Design review of a minibinder against a PadR-domain protein

The starting design is a 93-residue helical minibinder modelled against a PadR N-terminal domain-containing transcription regulator from Actinomycetes. Every structure and outcome here is a computed prediction, untested by experiment.

Target sequence: MGDEQDRILTNLRKGVLEFCVLSALTSGPGYGRNLAQVLGERGLLASEGTLYPLLSRLRDAGLVDTELTNPADGRQRRYYTLTSAGHTRLAAFRAAWAPFRNTVDDLLETP

Starting binder sequence: PSEEFEEALRIVEEYIAEVGDIESADAEGFFRFLVRRGVISDENRDRLLELTRDLLFAFLEYYMVSKDSRSTQEEFDAAVEDLLSAYRELLSA

In silico complex, binder last:
């Protein structure tokens, strides 16, 4: 029962994780560890190692950029920022998600 | 790259090899790996787990920077220094 649920959740996460990352970056630039923590607390990451290949793909697609900053501890760290294209893609997802979710919920509703 | 940096890479890469791929890596698994290998103790677990998490994320950033042909020398140097600093903090705890 728990293992089957975990498999189902793994597949559901694959379909939405990209947009959850983009949404998390709308609040401002994100440090990879902070993104992993935020998404992990919400149950959106099966493992922390999953996030970094996704971030690489988002950068390749032009949806996020990276910058170096000096946080309070003095070490330069790589931050992720949402690009104009990233905002547009997230907006497109939001517009599609509500009717999609409603259709699925309607079909799954039991009498 | 220093001998200490290469040591840091080796230990994380050994953990990655044990779990099978980078996407399977997580901080709690890496912590248990380090305890099992005698690299750290299991005392002061909350602090050592946090430092272990720092090391894992520093490695993940280094890995991505090293694989991305668009990475600048400045980005690479920052990733190397971050990984080395995380390793030193873990071992000094």
């Amino acid at each position: 029962m728990g293992d089957e649920q975990d498999r189902i959740l793994t597949n559901l996460r694959k379909g939405v994780l990209e947009f959850c990352v983009l949404s998390a970056l709308t609040s401002g630039p994100g440090y990879g560890r902070n993104l992993a923590q935020v998404l992990g607390e919400r149950g959106l990451l099966a493992s922390e190692g999953t996030l970094y290949p996704l971030l690489s793909r988002l950068r390749d697609a032009g949806l996020v950029d990276t910058e170096l900053t000096n946080p309070a501890d003095g070490r330069q760290r790589r931050y992720y920022t949402l690009t104009s294209a990233g905002h547009t893609r997230l907006a497109a997802f939001r517009a599609a998600w509500a009717p999609f979710r409603n259709t699925v919920d309607d079909l799954l509703e039991t009498p | 790259p220093s001998e200490e940096f290469e040591e840091a890479l080796r230990i994380v890469e050994e953990y990655i090899a044990e779990v099978g791929d980078i996407e399977s890596a997580d901080a709690e698994g890496f912590f248990r790996f380090l305890v099992r290998r005698g690299v750290i103790s299991d005392e002061n677990r909350d602090r050592l787990l946090e430092l272990t998490r720092d090391l894992l994320f520093a490695f993940l950033e280094y890995y991505m920077v090293s694989k991305d042909s668009r990475s600048t020398q400045e980005e690479f140097d920052a990733a190397v220094e971050d990984l080395l600093s995380a390793y030193r903090e873990l071992l000094s705890a």

The binder's backbone at E23, A25 and A27 hydrogen-bonds to the target's S47–T50 stretch. Binder helix 3 lays F57, L60 and M64 against the target's Y52, while its E50 and D54 pair with the target's R33. The following loop and helix 4 bring acidic side chains to the target's R59, R75 and R77. Each round mutates the working design, the best so far, and is compared with it.

The first round, E23D/S66A, is predicted to bind more poorly and is dropped. The shorter D23 keeps its backbone hydrogen bond to the target's S47, but loses the one to T50 and its contact with P53. Binder position 66 has no steady contact either way. Reduced reach at 23 is a plausible cause, though neither mutation is tried alone.

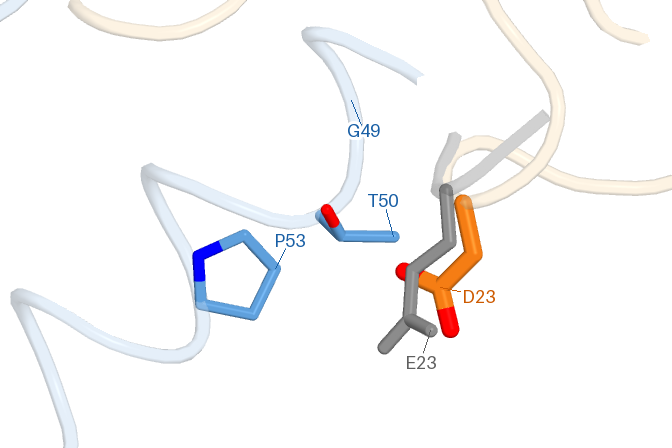
E23D near the target's G49, T50 and P53, with the old side chain gray, the new one orange and target residues blue. Dashes in these pictures mark polar contacts in a single prediction; the description keeps to bonds found in a majority of the models.

Applied to the working design, A25E/D54E strongly disfavors predicted binding. The binder's A25 bonds backbone to backbone with the target's G49. Glutamate replaces that link with other hydrogen bonds and brings a negative charge beside the target's E48, a likely penalty. The binder's E54 keeps the salt bridge to R33 and adds one to R75, but the pair is rejected.

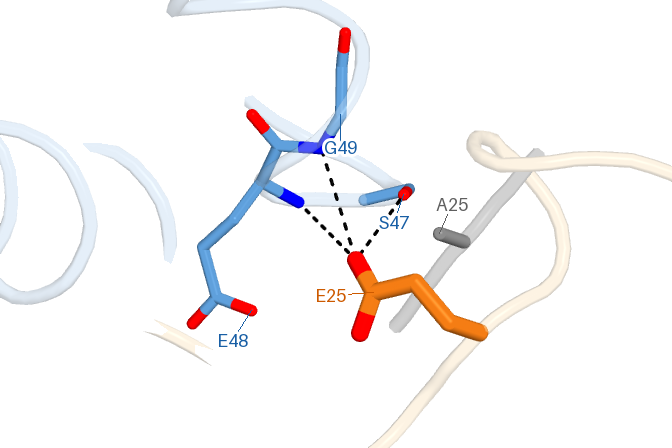
A25E beside the target's S47, E48 and G49.

Where M64V is made, predicted affinity climbs. Methionine, in binder helix 3, touches the target's Y52, L55, S56 and Y80, whereas valine touches only Y52. Fewer contacts do not explain a gain, though a compact, less flexible side chain may fit more easily. V64 joins the working design.

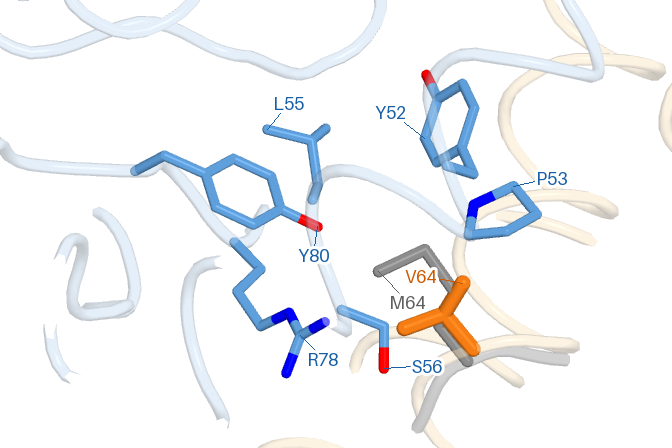
M64V among the target's Y52, L55, S56 and Y80.

If you make S85G, modelled binding stays about level. Serine in binder helix 4 rests against the target's R75, which glycine only grazes. That contact seems dispensable, but with no gain S85 stays.

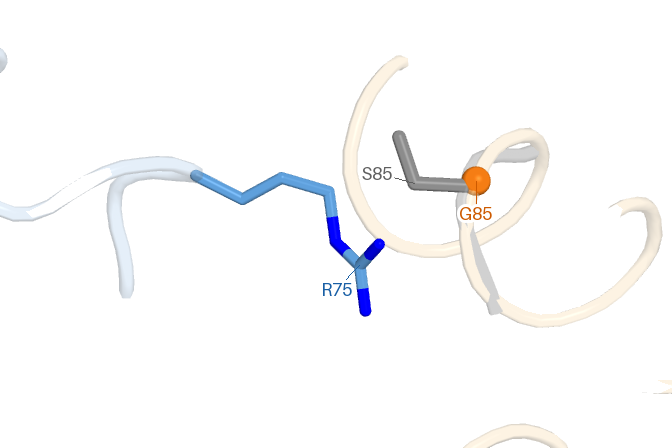
S85G next to the target's R75.

E43S pushes predicted binding essentially nowhere. Neither side chain at this binder loop position holds a steady contact with the target, and E43 is retained.

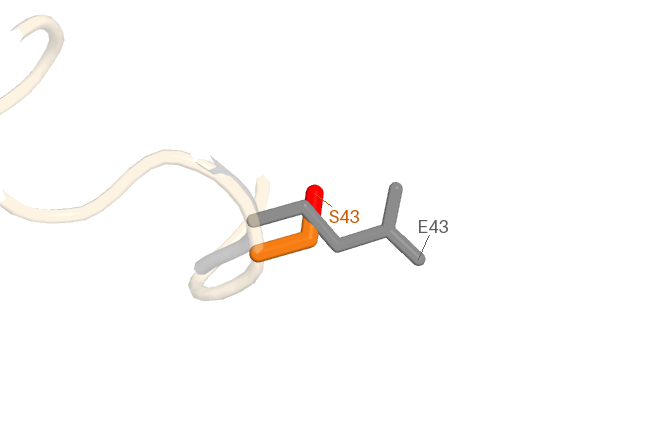
E43S, with no target residue close enough to draw.

For R70A, the model suggests poorer binding. The binder's loop arginine forms a salt bridge with the target's D60 and a hydrogen bond to the backbone of R59. Alanine can make neither. In this design those links appear to outweigh the repulsion between the two arginines, so R70 stays.

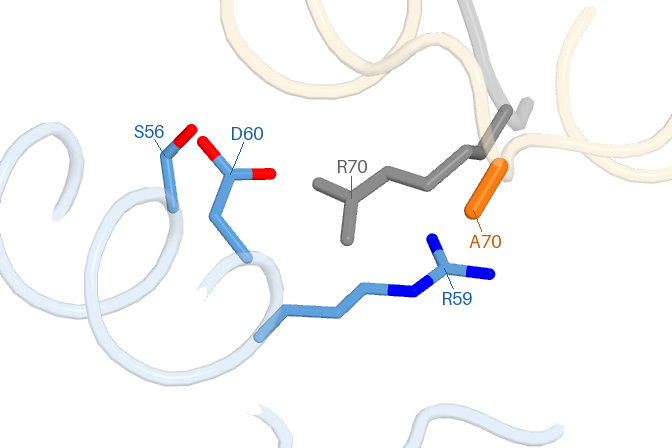
R70A near the target's S56, R59 and D60.

A25T/E61D disfavors binding in the model and is set aside. Threonine preserves the backbone bonds to the target's E48 and G49. In binder helix 3, the shorter D61 gives up the salt bridge to the target's R78 and the hydrogen bond to Y80, and scarcely reaches Y52. This points toward position 61, without isolating it.

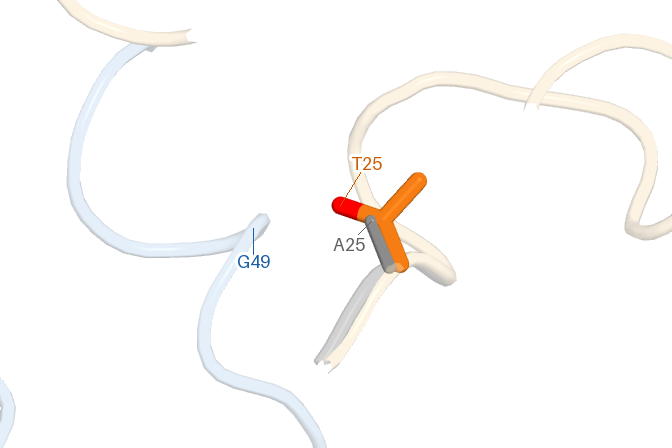
A25T beside the target's G49.

With A25N, predicted affinity falls sharply, so alanine stays. The backbone bonds to the target's E48 and G49 disappear, and the binder's neighbouring D26 loses contact with S47. This mutation stands alone and adds no charge, suggesting that size or backbone preference is enough to unseat the loop.

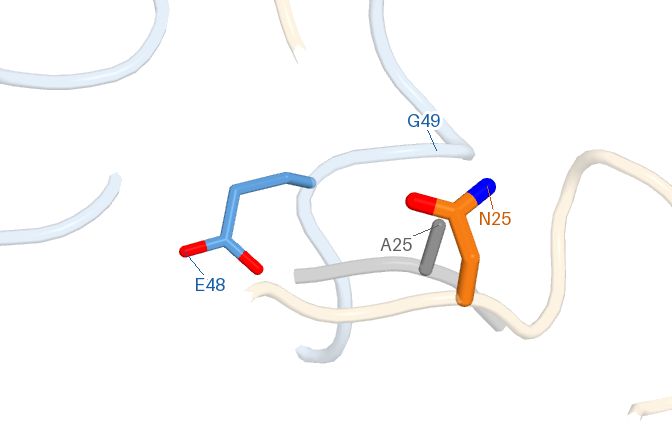
A25N beside the target's E48 and G49.

Make E81T, and expected binding stays roughly put. The glutamate in binder helix 4 only brushes the target's R75, so little is lost when threonine makes no steady contact. It is not adopted.

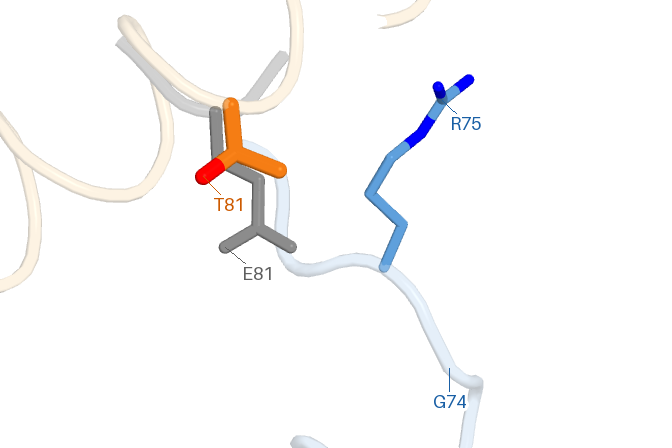
E81T near the target's G74 and R75.

E50K moves predicted binding little in either direction and is not kept. Reversing this charge in binder helix 3 removes a salt bridge to the target's R33. The binder's D54 and F57 still engage that arginine, and new contacts form elsewhere with R78, which may account for the tolerance.

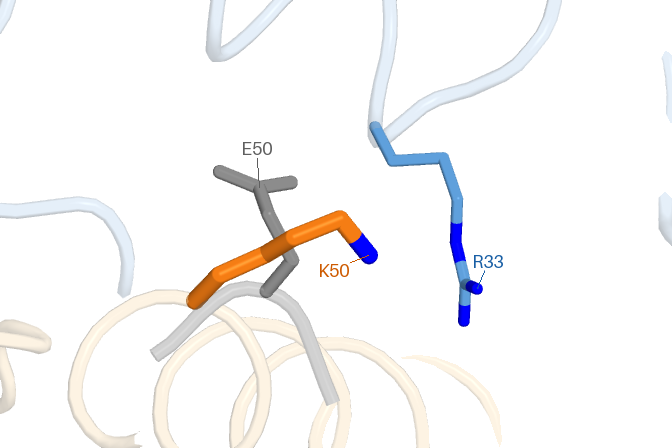
E50K near the target's R33.

Modelling L60V/V65R suggests far poorer binding, and the pair is discarded. Beforehand, the binder's L60 lies against the target's G49 and Y52, and its V65 against R78. The variant cannot be placed reliably, so its contacts are unknown. Valine might leave a gap at 60, and arginine at 65 might repel R78.

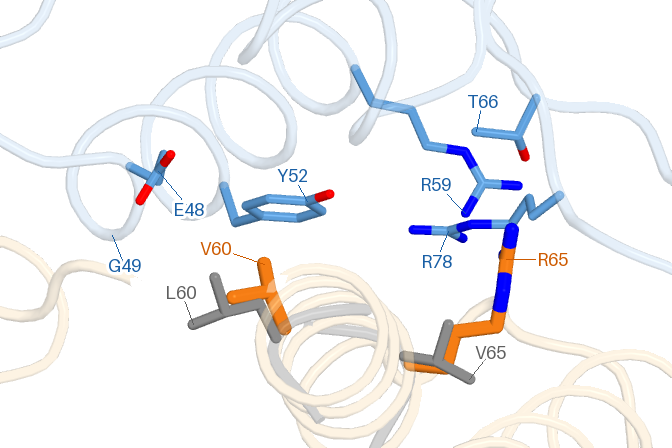
L60V/V65R laid onto the earlier design's pose, near the target's G49, Y52 and R78.

Applied to the working design, L60F/D68E favors predicted binding. The phenylalanine keeps leucine's contacts with the target's G49 and Y52 and extends to E48. In the binder loop, the longer E68 keeps the salt bridge to the target's R59, adds one to R78 and hydrogen-bonds to S56. It also escapes the like charge of the target's D60. Broader packing and longer reach could both help, and the two mutations are carried forward together, even though the binder's R70 loses its salt bridge.

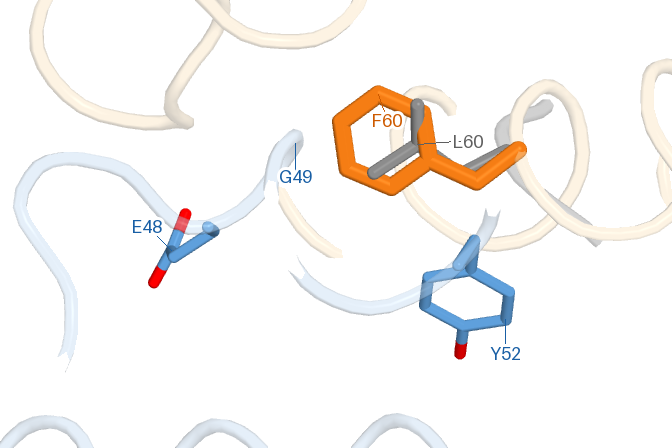
L60F against the target's E48, G49 and Y52.

Where E74R/A86S is made in helix 4, computed affinity drops steeply. The binder's R74 loses a faint contact with the target's L68, while its S86 gains a hydrogen bond to R75. Elsewhere, the binder's E68 lets go of the target's S56, and its E75 lets go of R59. These indirect losses may outweigh the new bond, and the pair is dropped.

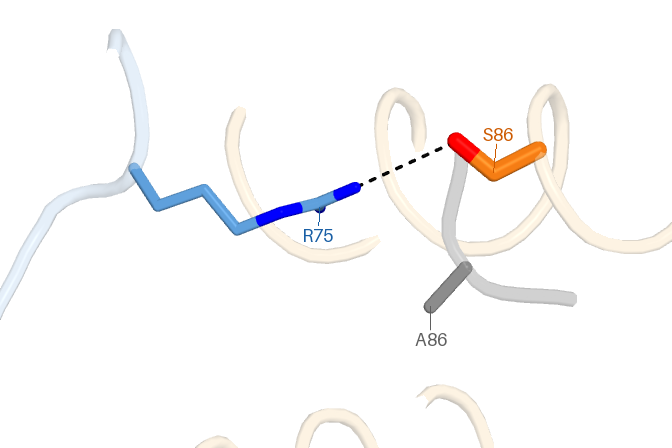
A86S near the target's R75, with the old binder laid onto the new pose.

If you make E50D/E74R, predicted binding holds about steady, and the working design stands. The binder's D50 still pairs with the target's R33, and its R74 now rests on the target's L68. Arginine at 74 can therefore be tolerated, which casts suspicion on A86S, or its combination with E74R, in the previous round.

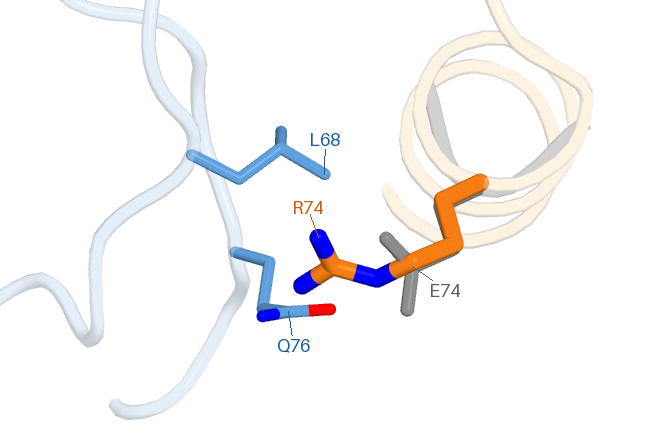
E74R near the target's L68 and Q76.

E23Q/D82F pushes modelled binding downward and is not retained. Glutamine keeps most of the binder loop's contacts, though it loses the backbone bond to the target's T50. In helix 4, phenylalanine forfeits the salt bridges to the target's R75 and R77. Removing an acid from this basic patch is a likely contributor.

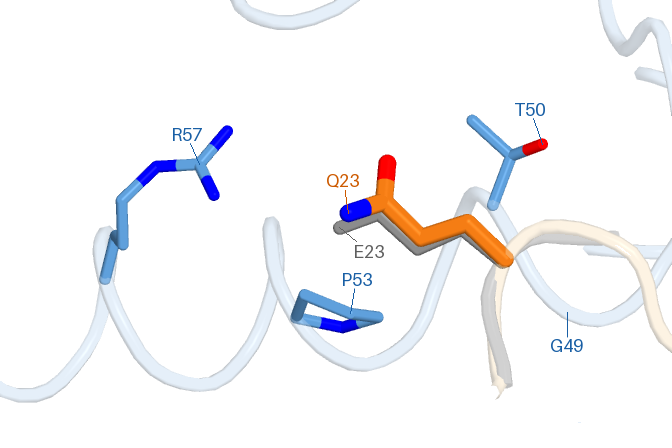
E23Q near the target's T50, P53 and R57.

The prediction for A25E/F60Q is much poorer binding, so both are dropped. The binder's E25 loses the backbone bond to the target's G49. Its Q60 still meets Y52, but no longer covers E48 and G49 as the ring did. Both mutations loosen the hold on the same stretch of the target, and either could be costly.

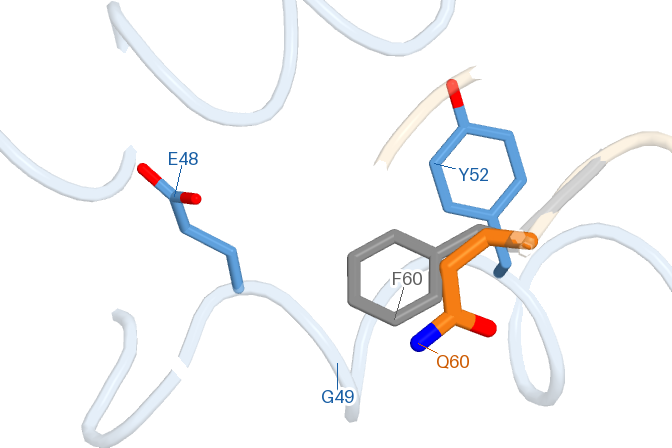
F60Q near the target's E48, G49 and Y52.

S24N is roughly binding-neutral in the model. Although next to A25 in the binder loop, this position only skims the target's S47 with either side chain. Serine remains.

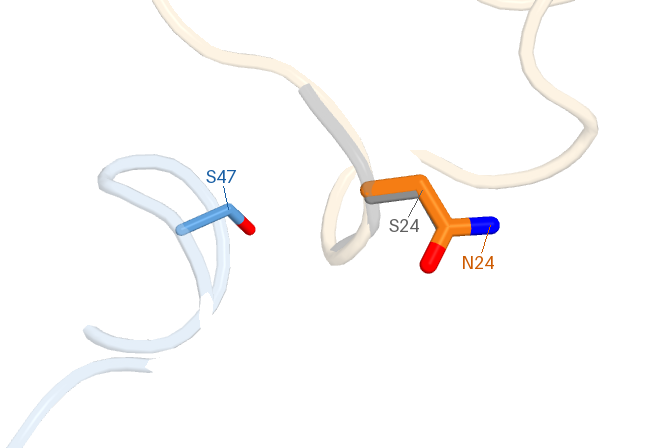
S24N beside the target's S47.

With F60W/D82E, expected affinity slips, and the pair is left behind. Tryptophan meets the same target residues as phenylalanine, so its bulk finds no new partner. The binder's E82 keeps the salt bridge to the target's R75 but loses R77, and its E89 loses R75. Aspartate may fit this patch better, although the tryptophan could share the blame.

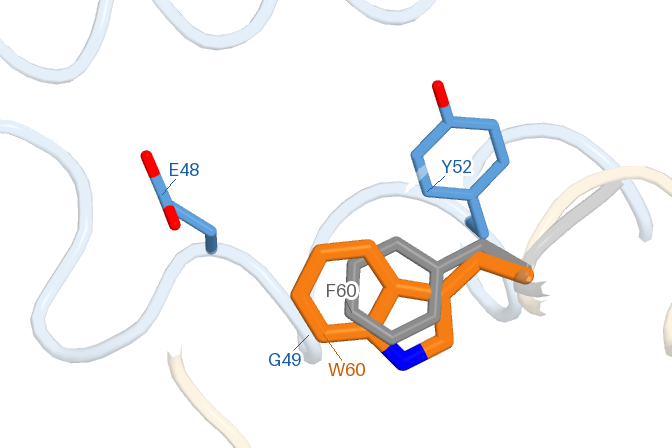
F60W against the target's E48, G49 and Y52.

Make A25H, and predicted binding goes down sharply. The backbone bond to the target's G49 is lost, and histidine has only fleeting contact with S47 through G49. As with asparagine, the larger residue appears to dislodge the binder loop, so A25 stays.

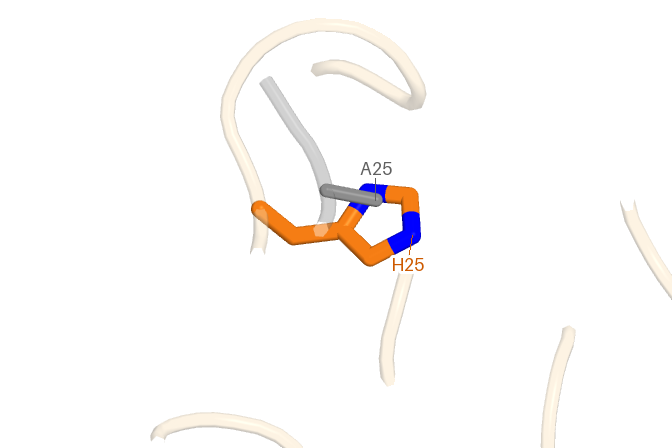
A25H, with no target residue close enough to draw.

The best design overall is L60F/M64V/D68E. It is predicted to bind far better than the starting design, and its interface is modelled with confidence.

Final binder sequence: PSEEFEEALRIVEEYIAEVGDIESADAEGFFRFLVRRGVISDENRDRLLELTRDLLFAFFEYYVVSKESRSTQEEFDAAVEDLLSAYRELLSA

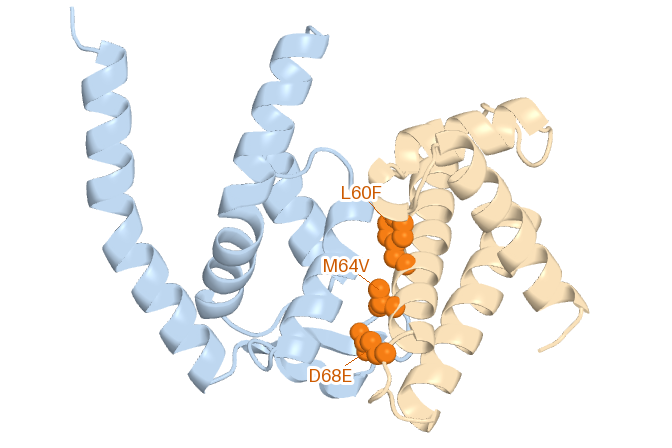
The whole final complex, with the target pale blue, the binder pale orange and the side chains that differ from the start as orange spheres.

The predictions favor a binder whose loop lies backbone to backbone with the target's G49, with alanine at binder position 25. Asparagine and histidine there are each very costly, and glutamate and threonine appear only in pairs that lose ground. Around the target's Y52, the favored binder surface is hydrophobic and carefully sized, with F57, an aromatic F60 and a compact V64. Only V64 is shown to help by itself, and F57 is never varied.

Around that core, the predictions favor binder acids of suitable length facing the target's arginines: E61 toward R78, E68 and E75 toward R59 and R78, and D82 between R75 and R77. Binder positions 24, 43, 50, 81 and 85 tolerate the substitutions tried. Avoid enlarging position 25 or trimming R70 to alanine. On the weaker evidence of paired mutations, also be wary of shortening E23 or E61, replacing D82 or A86, putting a small or polar residue at 60, or placing a positive charge at 65 beside the target's R78.